# Mutations in a nanobody designed against a YlxR domain-containing protein

The target is a YlxR domain-containing protein from the Terrabacteria group: MARKKKIPVRTCLGCQEKQSKRELVRIVRTPESEIKLDPTGKANGRGTYVCPSEDCLEKALKKDKLKKALNTGVSEEEKEKIRTEWDQFQK

The starting nanobody, numbered sequentially along its chain: QLQLVESGGGLVQAGGSLRLSCTASGSASRMGWFRQGPGKEREFVAVIRVDDGSTYYVDSVKGRFTISRDNAKNTLYLQMNSLKSEDTAVYYCAAITTPRGLLFDYWGKGTRVTVSS

A model of the two together, with the target as the first chain:
């Protein structure tokens, strides 16, 4: 059957621009407190969205942006894990 | 509207091999495989970028599974070698149709793979 008429819009954590959700990358904190990319868009947990660009990723990783968006502390090691996953999916 | 149809699933003994296929009715920027084991959430297995053929695998299948694509047939493959019982799952073909997005927005119905000991 046909898809829904309109895709939800989300704000990029990096650049603050609004985009269709399908144009964005979701970063999720799972109930087990793992922070990772979510390519399904449906993983359980609190999520935030970032444009698929290196500039927006780096902006999203600055300061406490992820901490505020995911309501959890985010270590530098966790940020580096996100960068690695990002590079692997983008390659 | 992209349609994805998987085939090639079945029963196989541990240590064996199986090749899954997925025919696509249109264009995608990335195509991949996910799987859902009994009582588990659907998990990422492998992805291939259509424009340059680069690939990425979940660690648990690295070295055992190979994702590939036949451009002329518009068909995605997953070659699964050295199969283990934990590979038992329904395997789904999936696609990303946005140029730079990482959200898989089209999905097949799945094909079942059972690995017996």
């Amino acid at each position: 059957m046909a898809r829904k008429k309109k895709i939800p819009v989300r704000t990029c954590l990096g650049c603050q621009e609004k985009q269709s959700k399908r144009e964005l990358v979701r970063i999720v904190r799972t109930p087990e407190s793992e922070i990772k990319l979510d390519p399904t868009g449906k993983a359980n947990g609190r999520g935030t969205y970032v444009c698929p660009s290196e500039d927006c990723l780096e902006k999203a990783l600055k300061k406490d942006k992820l901490k505020k968006a995911l309501n959890t502390g985010v270590s530098e090691e966790e940020k580096e894990k996100i960068r690695t996953e990002w590079d692997q999916f983008q390659k | 509207q992209l349609q994805l149809v998987e085939s090639g699933g079945g029963l196989v003994q541990a240590g064996g091999s199986l090749r899954l296929s997925c025919t696509a009715s249109g264009s995608a920027s990335r195509m991949g495989w996910f799987r859902q084991g009994p009582g588990k959430e659907r998990e990422f297995v492998a992805v291939i970028r259509v424009d340059d053929g680069s690939t990425y695998y979940v660690d648990s299948v690295k070295g055992r599974f190979t994702i590939s694509r036949d451009n002329a047939k518009n068909t995605l493959y997953l070659q699964m070698n050295s199969l283990k019982s934990e590979d038992t799952a329904v395997y789904y073909c999936a696609a990303i149709t946005t140029p730079r997005g990482l959200l898989f927005d089209y999905w097949g119905k799945g094909t079942r793979v059972t690995v017996s000991s």

All structures and effects described here are computed predictions, and none has been confirmed by experiment.

Mutant 1. G101I puts a branched side chain into the nanobody's CDR3 loop, and predicted binding is weaker than for the starting design, our baseline. The glycine only grazes target R22 and P52. The mutant cannot be placed reliably on the target, so there are no new contacts to explain the loss. Possibly the loop, with its present sequence, needs the flexibility of glycine.

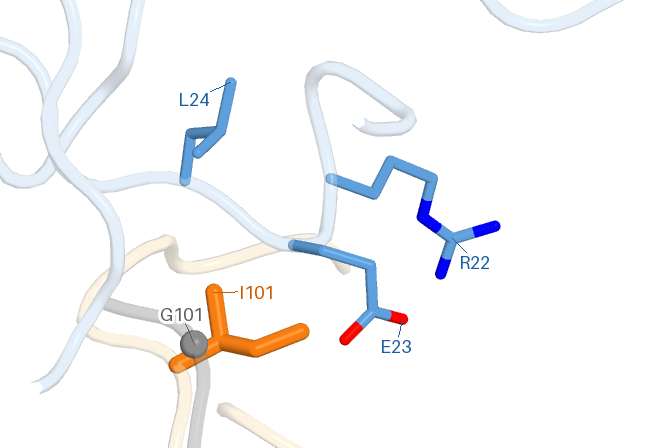
G101I beside target R22, E23 and L24, with the old side chain in gray, the new one in orange and target residues in blue. Each close-up shows one of several predicted models, with close polar atoms joined by dashes; some don't hold up in repeat predictions, and the text doesn't count them.

Mutant 2. F104L, further along CDR3, lowers predicted affinity. The phenylalanine rests against target P39, and their backbones share a hydrogen bond. Leucine could in principle keep that bond, so the broad ring, a good partner for proline, may be what is missed. With no dependable model of the mutant complex, that remains an inference.

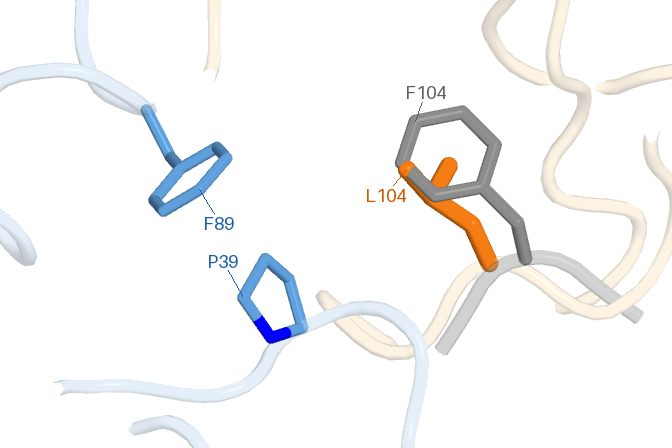
F104L with target P39 and F89.

Mutant 3. L103N and Y106D together are predicted to weaken binding. In the baseline, L103 lies against target R22 and T40, while Y106 just brushes R22. Both mutations trade a largely hydrophobic side chain for a small polar one, which may cost packing. The mutant's position on the target is uncertain, however, and the two effects cannot be separated.

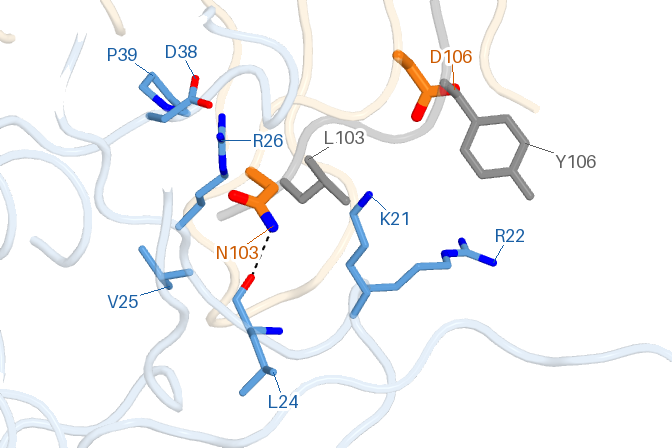
L103N and Y106D among target residues including K21, R22 and P39.

Mutant 4. With R30L in CDR1 and T97P in CDR3, predicted affinity decreases. R30 donates hydrogen bonds to the backbone of target F89 and Q90, near the C-terminus, and T97 hydrogen-bonds to target R22. Neither new side chain can form such bonds. Either loss could matter, but no trustworthy binding mode emerges to check against, and the starting design remains the baseline.

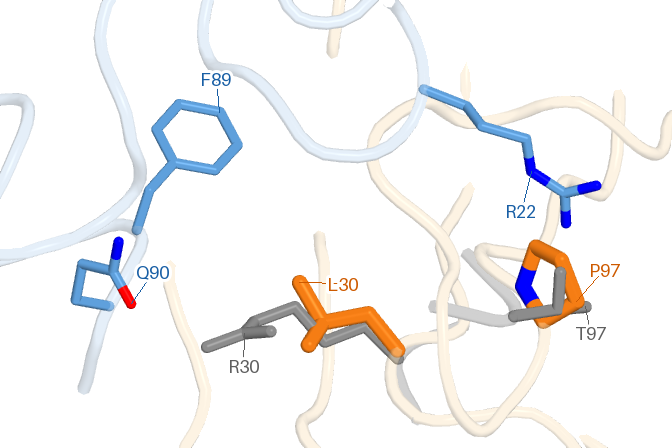
R30L and T97P, laid onto the baseline's pose, with target R22, F89 and Q90.

Mutant 5. G101I combined with L102Q makes predicted binding much stronger. L102 touched target V25, F89 and Q90. The glutamine instead fits against E23, L24, V25 and P52, hydrogen-bonds to Q90 and pairs its backbone with that of R22, linking a target loop to the C-terminal helix. Around it, nanobody I101 leans on target R22, R100 gains a salt bridge to target E23, and L103 shifts from target T40 to P39 and G41. Hydrogen bonds from nanobody R30 to target F89 and from S54 to target K91 are lost.

Since G101I alone was unfavorable, the gain seems to depend on the glutamine, though the two residues may cooperate in reseating the loop. Both mutations enter the baseline.

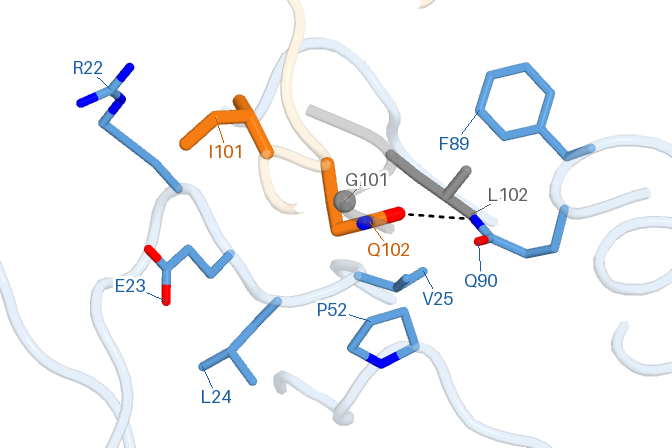
L102Q and G101I with target R22 to V25, P52, F89 and Q90.

Mutant 6. A28T and I101S give a much lower predicted affinity than the new baseline. Position 28, in CDR1, makes no persistent contact with either side chain. Serine 101 replaces the isoleucine's packing against target R22 with a hydrogen bond to that residue's backbone. Meanwhile nanobody L103 comes away from target P39 and G41, and R49 stops packing against target K91. Bulk at 101 may help to seat the neighboring residues, although an indirect effect of A28T cannot be excluded.

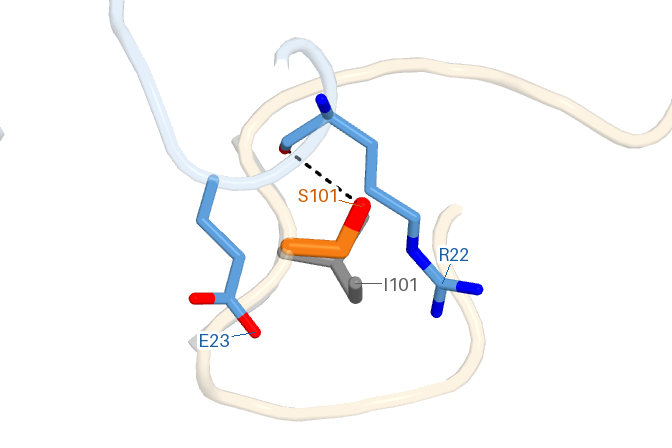
I101S next to target R22 and E23.

Mutant 7. Under I101G and Q102F, predicted affinity decreases sharply. Glycine hardly reaches target R22. Phenylalanine settles on target V25 and F89, much as the original leucine did, without the glutamine's hydrogen bonds to R22 and Q90. The salt bridge from nanobody R100 to target E23 disappears, and L103 returns to target T40. The loop appears to slip back toward its starting arrangement.

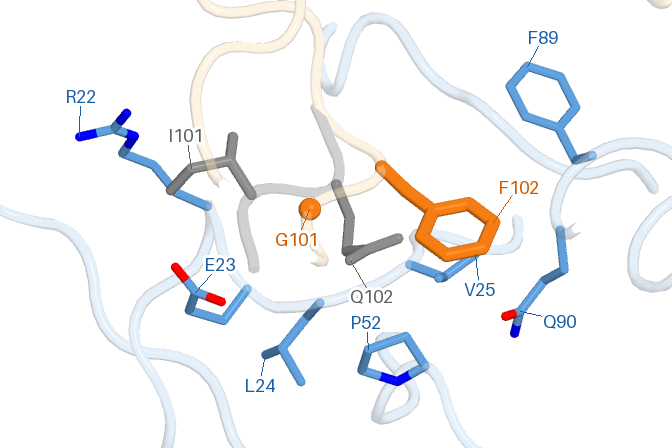
Q102F and I101G with target R22 to V25, P52, F89 and Q90.

Mutant 8. Q102W on its own is predicted to weaken binding greatly. Tryptophan covers a wide, mostly hydrophobic patch of target L24, V25, L37, P39, F89 and Q90, and nanobody R30 regains its bond to the F89 backbone. Yet position 102 loses its hydrogen bonds to target R22 and Q90, and R100 loses its salt bridge to target E23. This single mutation shows that the glutamine matters, and suggests that well-placed polar interactions are worth more here than extra hydrophobic surface.

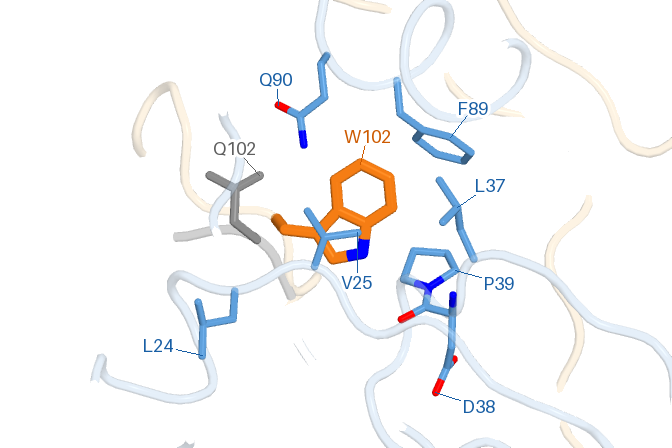
Q102W among target residues including L24, V25, L37, P39, F89 and Q90.

Mutant 9. L103M increases predicted affinity. Leucine contacts target K21, R22, P39 and G41, whereas methionine keeps K21 and G41 and exchanges the others for Y49, on a target strand. Its longer, unbranched chain probably reaches the ring more easily, and sulfur is a good neighbor for aromatic groups. Elsewhere, nanobody Y56 picks up a hydrogen bond to target Q88. M103 is carried forward.

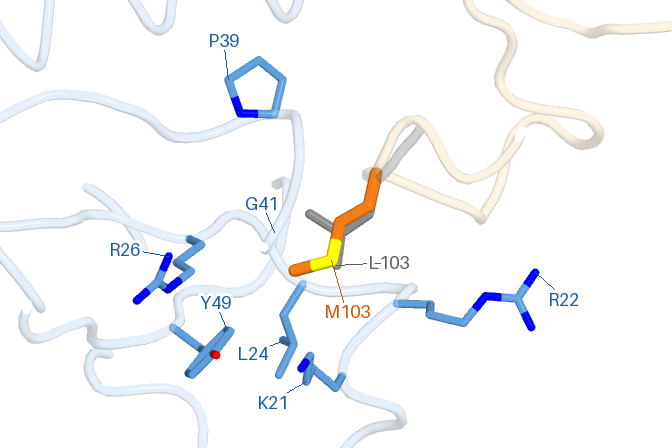
L103M with target residues including K21, R22, P39, G41 and Y49.

Mutant 10. R30E paired with R49P leaves predicted binding far weaker. By now R30 only skims target F89 and Q90, while R49, near the start of CDR2, hydrogen-bonds to the backbone of target K91. The mutant has no reliable placement, so only general chemistry can guide us. Glutamate is a poor match for the exposed carbonyls at a helix's C-terminal end, and proline removes a hydrogen-bond donor and may distort the nanobody's own strand.

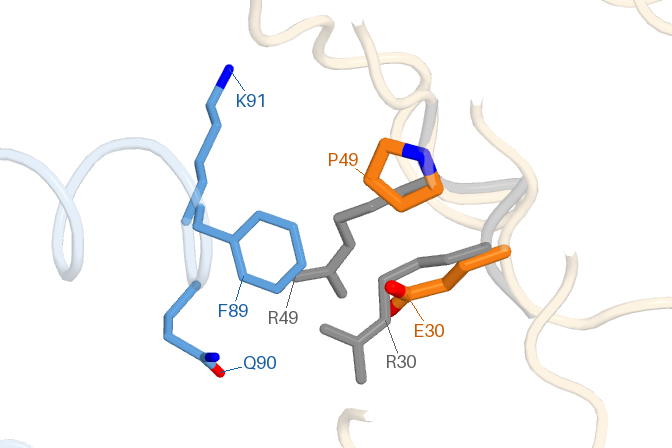
R30E and R49P, superimposed on the baseline's pose, with target F89, Q90 and K91.

Mutant 11. For R30K with T97P, predicted affinity is higher. Lysine hydrogen-bonds to the backbone of target F89, where arginine made only glancing contact, and a positive charge suits this end of a helix. Position 97 no longer has a lasting target contact as threonine and has none as proline, so any contribution would be indirect, perhaps through stiffening CDR3. Proline is evidently acceptable in this setting, though neither mutation is tested alone. Both join the baseline.

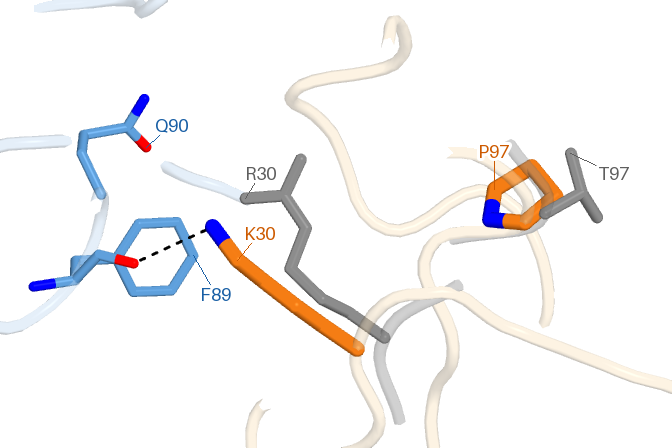
R30K and T97P with target F89 and Q90.

Mutant 12. Q102L and M103L restore the original leucines, and predicted binding is much weaker. L102 keeps the backbone pairing with target R22 and still touches E23, L24 and P52, but it loses V25 and the hydrogen bond to Q90. L103 gives up target K21 and Y49 for R22 and P39. Both mutations probably contribute, since leucine was already the poorer residue at 103 and cannot supply the glutamine's polar tip at 102.

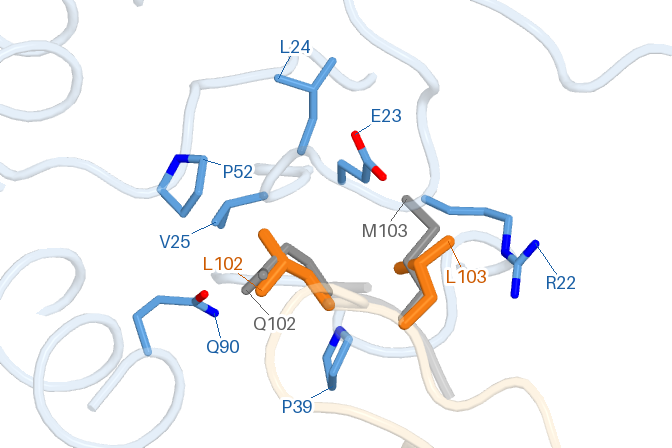
Q102L and M103L with target R22 to V25, P39, P52 and Q90.

Mutant 13. I101G together with Q102W causes a large decrease in predicted affinity. This time tryptophan retains the backbone bond to target R22 while lying against V25, L37 and F89, but it makes no hydrogen bond to Q90. Glycine leaves target R22 almost untouched, and nanobody R100 no longer packs against target E23. The backbone pairing alone is apparently not enough.

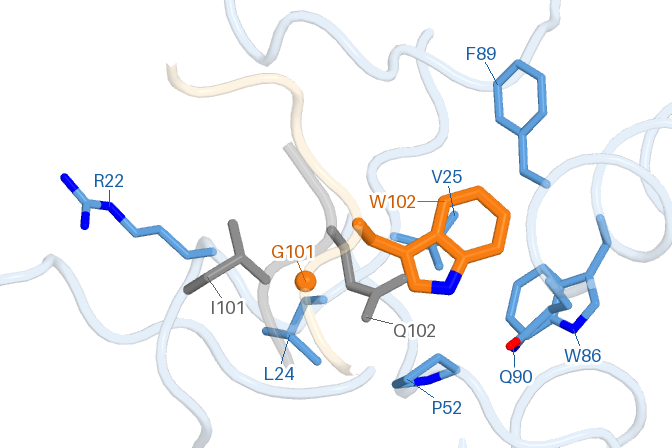
Q102W and I101G near target residues including R22, V25, W86, F89 and Q90.

Mutant 14. K30R and M103L, both returns to starting residues, are predicted to weaken binding. Arginine fails to keep the lysine's hydrogen bond to the target F89 backbone, despite carrying the same charge. Leucine again trades target K21 and Y49 for R22 and P39, and nanobody R100 loses its packing with target E23. Mutant 12 shares M103L and suffers more, which suggests that losing Q102 costs more than losing K30.

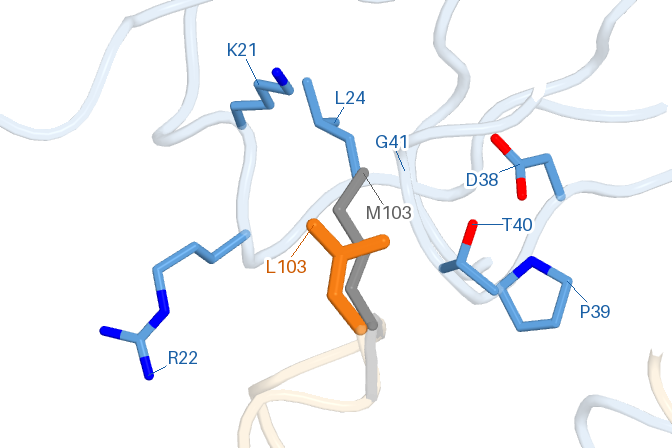
M103L with target K21, R22, L24 and D38 to G41.

Mutant 15. With F104Y and D105W, predicted affinity is far lower. In the baseline, F104 contacts target P39 and F89 and shares a backbone hydrogen bond with P39, while D105 forms a salt bridge with target R22. Tryptophan cannot make that charge pair, and the tyrosine hydroxyl may be awkward in a nonpolar site. The modelled complex is too uncertain to show whether either explanation applies.

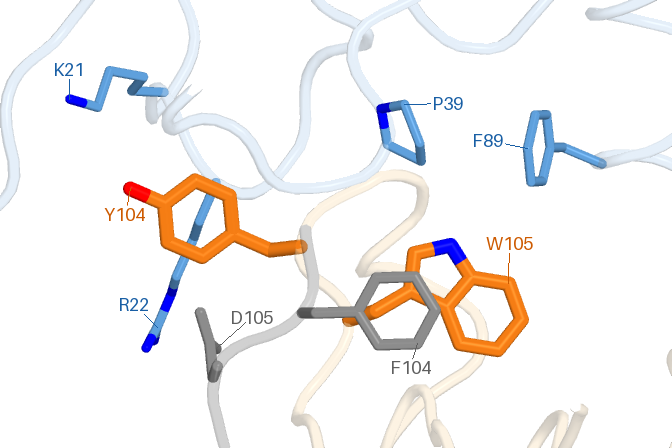
F104Y and D105W with target K21, R22, P39 and F89.

Mutant 16. Y56H, at the edge of CDR2, and Q102I make predicted binding much weaker. Histidine keeps the tyrosine's contact with target Q88 but loses F89. Isoleucine preserves the glutamine's backbone bond to target R22 and its packing against E23, L24, V25 and P52, lacking only the hydrogen bond to Q90. Nanobody M103 gains a backbone bond to target R22, and E41 stops packing against target N44. Both mutations remove a contact with the target's C-terminal helix, which is a plausible cause, though their shares are unknown.

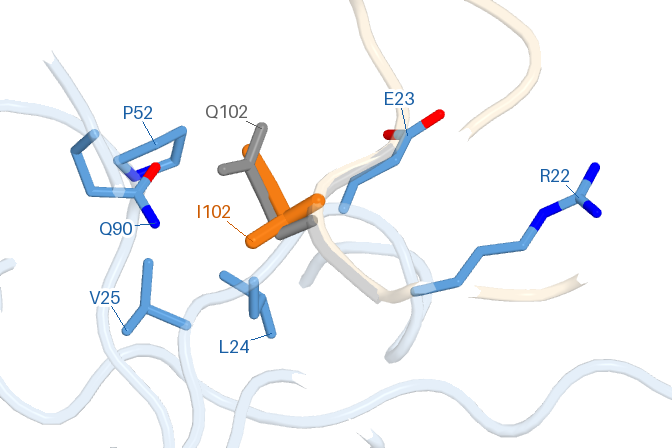
Q102I with target R22 to V25, P52 and Q90.

Mutant 17. D52Q in CDR2 and Q102S lower predicted affinity. Position 52 goes from having no stable contact to a faint touch on target K91. Serine 102 keeps the backbone pairing with target R22, touches L24 and adds a hydrogen bond to the E23 backbone, but it does not reach V25, P52 or Q90. The loss is milder than in the other mutants that replace Q102, perhaps because the new bond partly compensates, although their accompanying mutations differ.

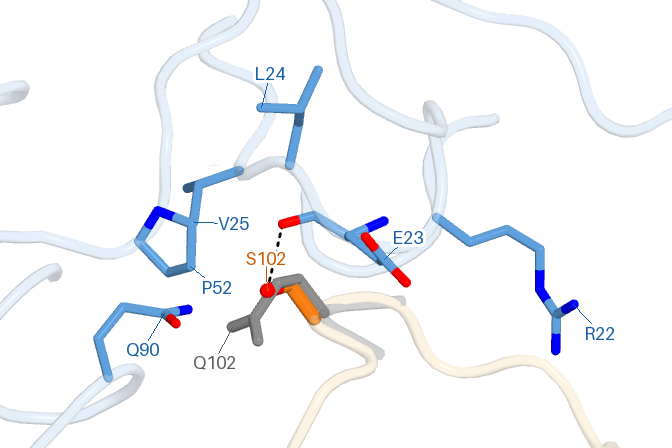
Q102S with target R22 to V25, P52 and Q90.

The best design is mutant 11, which carries R30K, T97P, G101I, L102Q and L103M. Its interface is modelled with confidence, and its predicted binding is much stronger than that of the starting design.

Its sequence is: QLQLVESGGGLVQAGGSLRLSCTASGSASKMGWFRQGPGKEREFVAVIRVDDGSTYYVDSVKGRFTISRDNAKNTLYLQMNSLKSEDTAVYYCAAIPTPRIQMFDYWGKGTRVTVSS

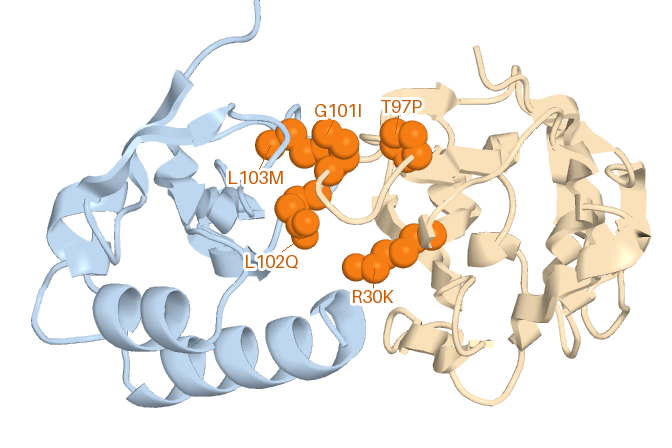
The whole final complex, with the target in pale blue, the nanobody in pale orange and the side chains that differ from the start as orange spheres.

The predictions favor a binder whose CDR3 follows the target's K21 to V25 segment while also reaching the P39 to G41 loop and the C-terminal helix. Nanobody position 102 is central, and glutamine suits it best among the residues tried: it is slim enough to fit against target E23 to V25 and P52, and long and polar enough to hydrogen-bond to Q90. Alongside that glutamine, the favored residues are isoleucine at 101, against target R22, and a flexible methionine at 103, reaching target Y49.

Around this core, the best model has charge pairs from nanobody R100 to target E23 and from D105 to target R22, with phenylalanine at 104 on target P39 and F89. The nanobody's basic K30 and R49 bond to the backbone at the target's C-terminus, and its aromatic Y56 covers target Q88 and F89. Framework residues F34, E41, V47 and W107 also make contact but are never varied.

The predictions argue against aromatic, aliphatic or short side chains at 102, leucine at 104, and isoleucine at 101 next to the original L102. On the less direct evidence of paired mutations, they also disfavor shrinking 101 once Q102 is present, or removing the charges at 30, 49 and 105.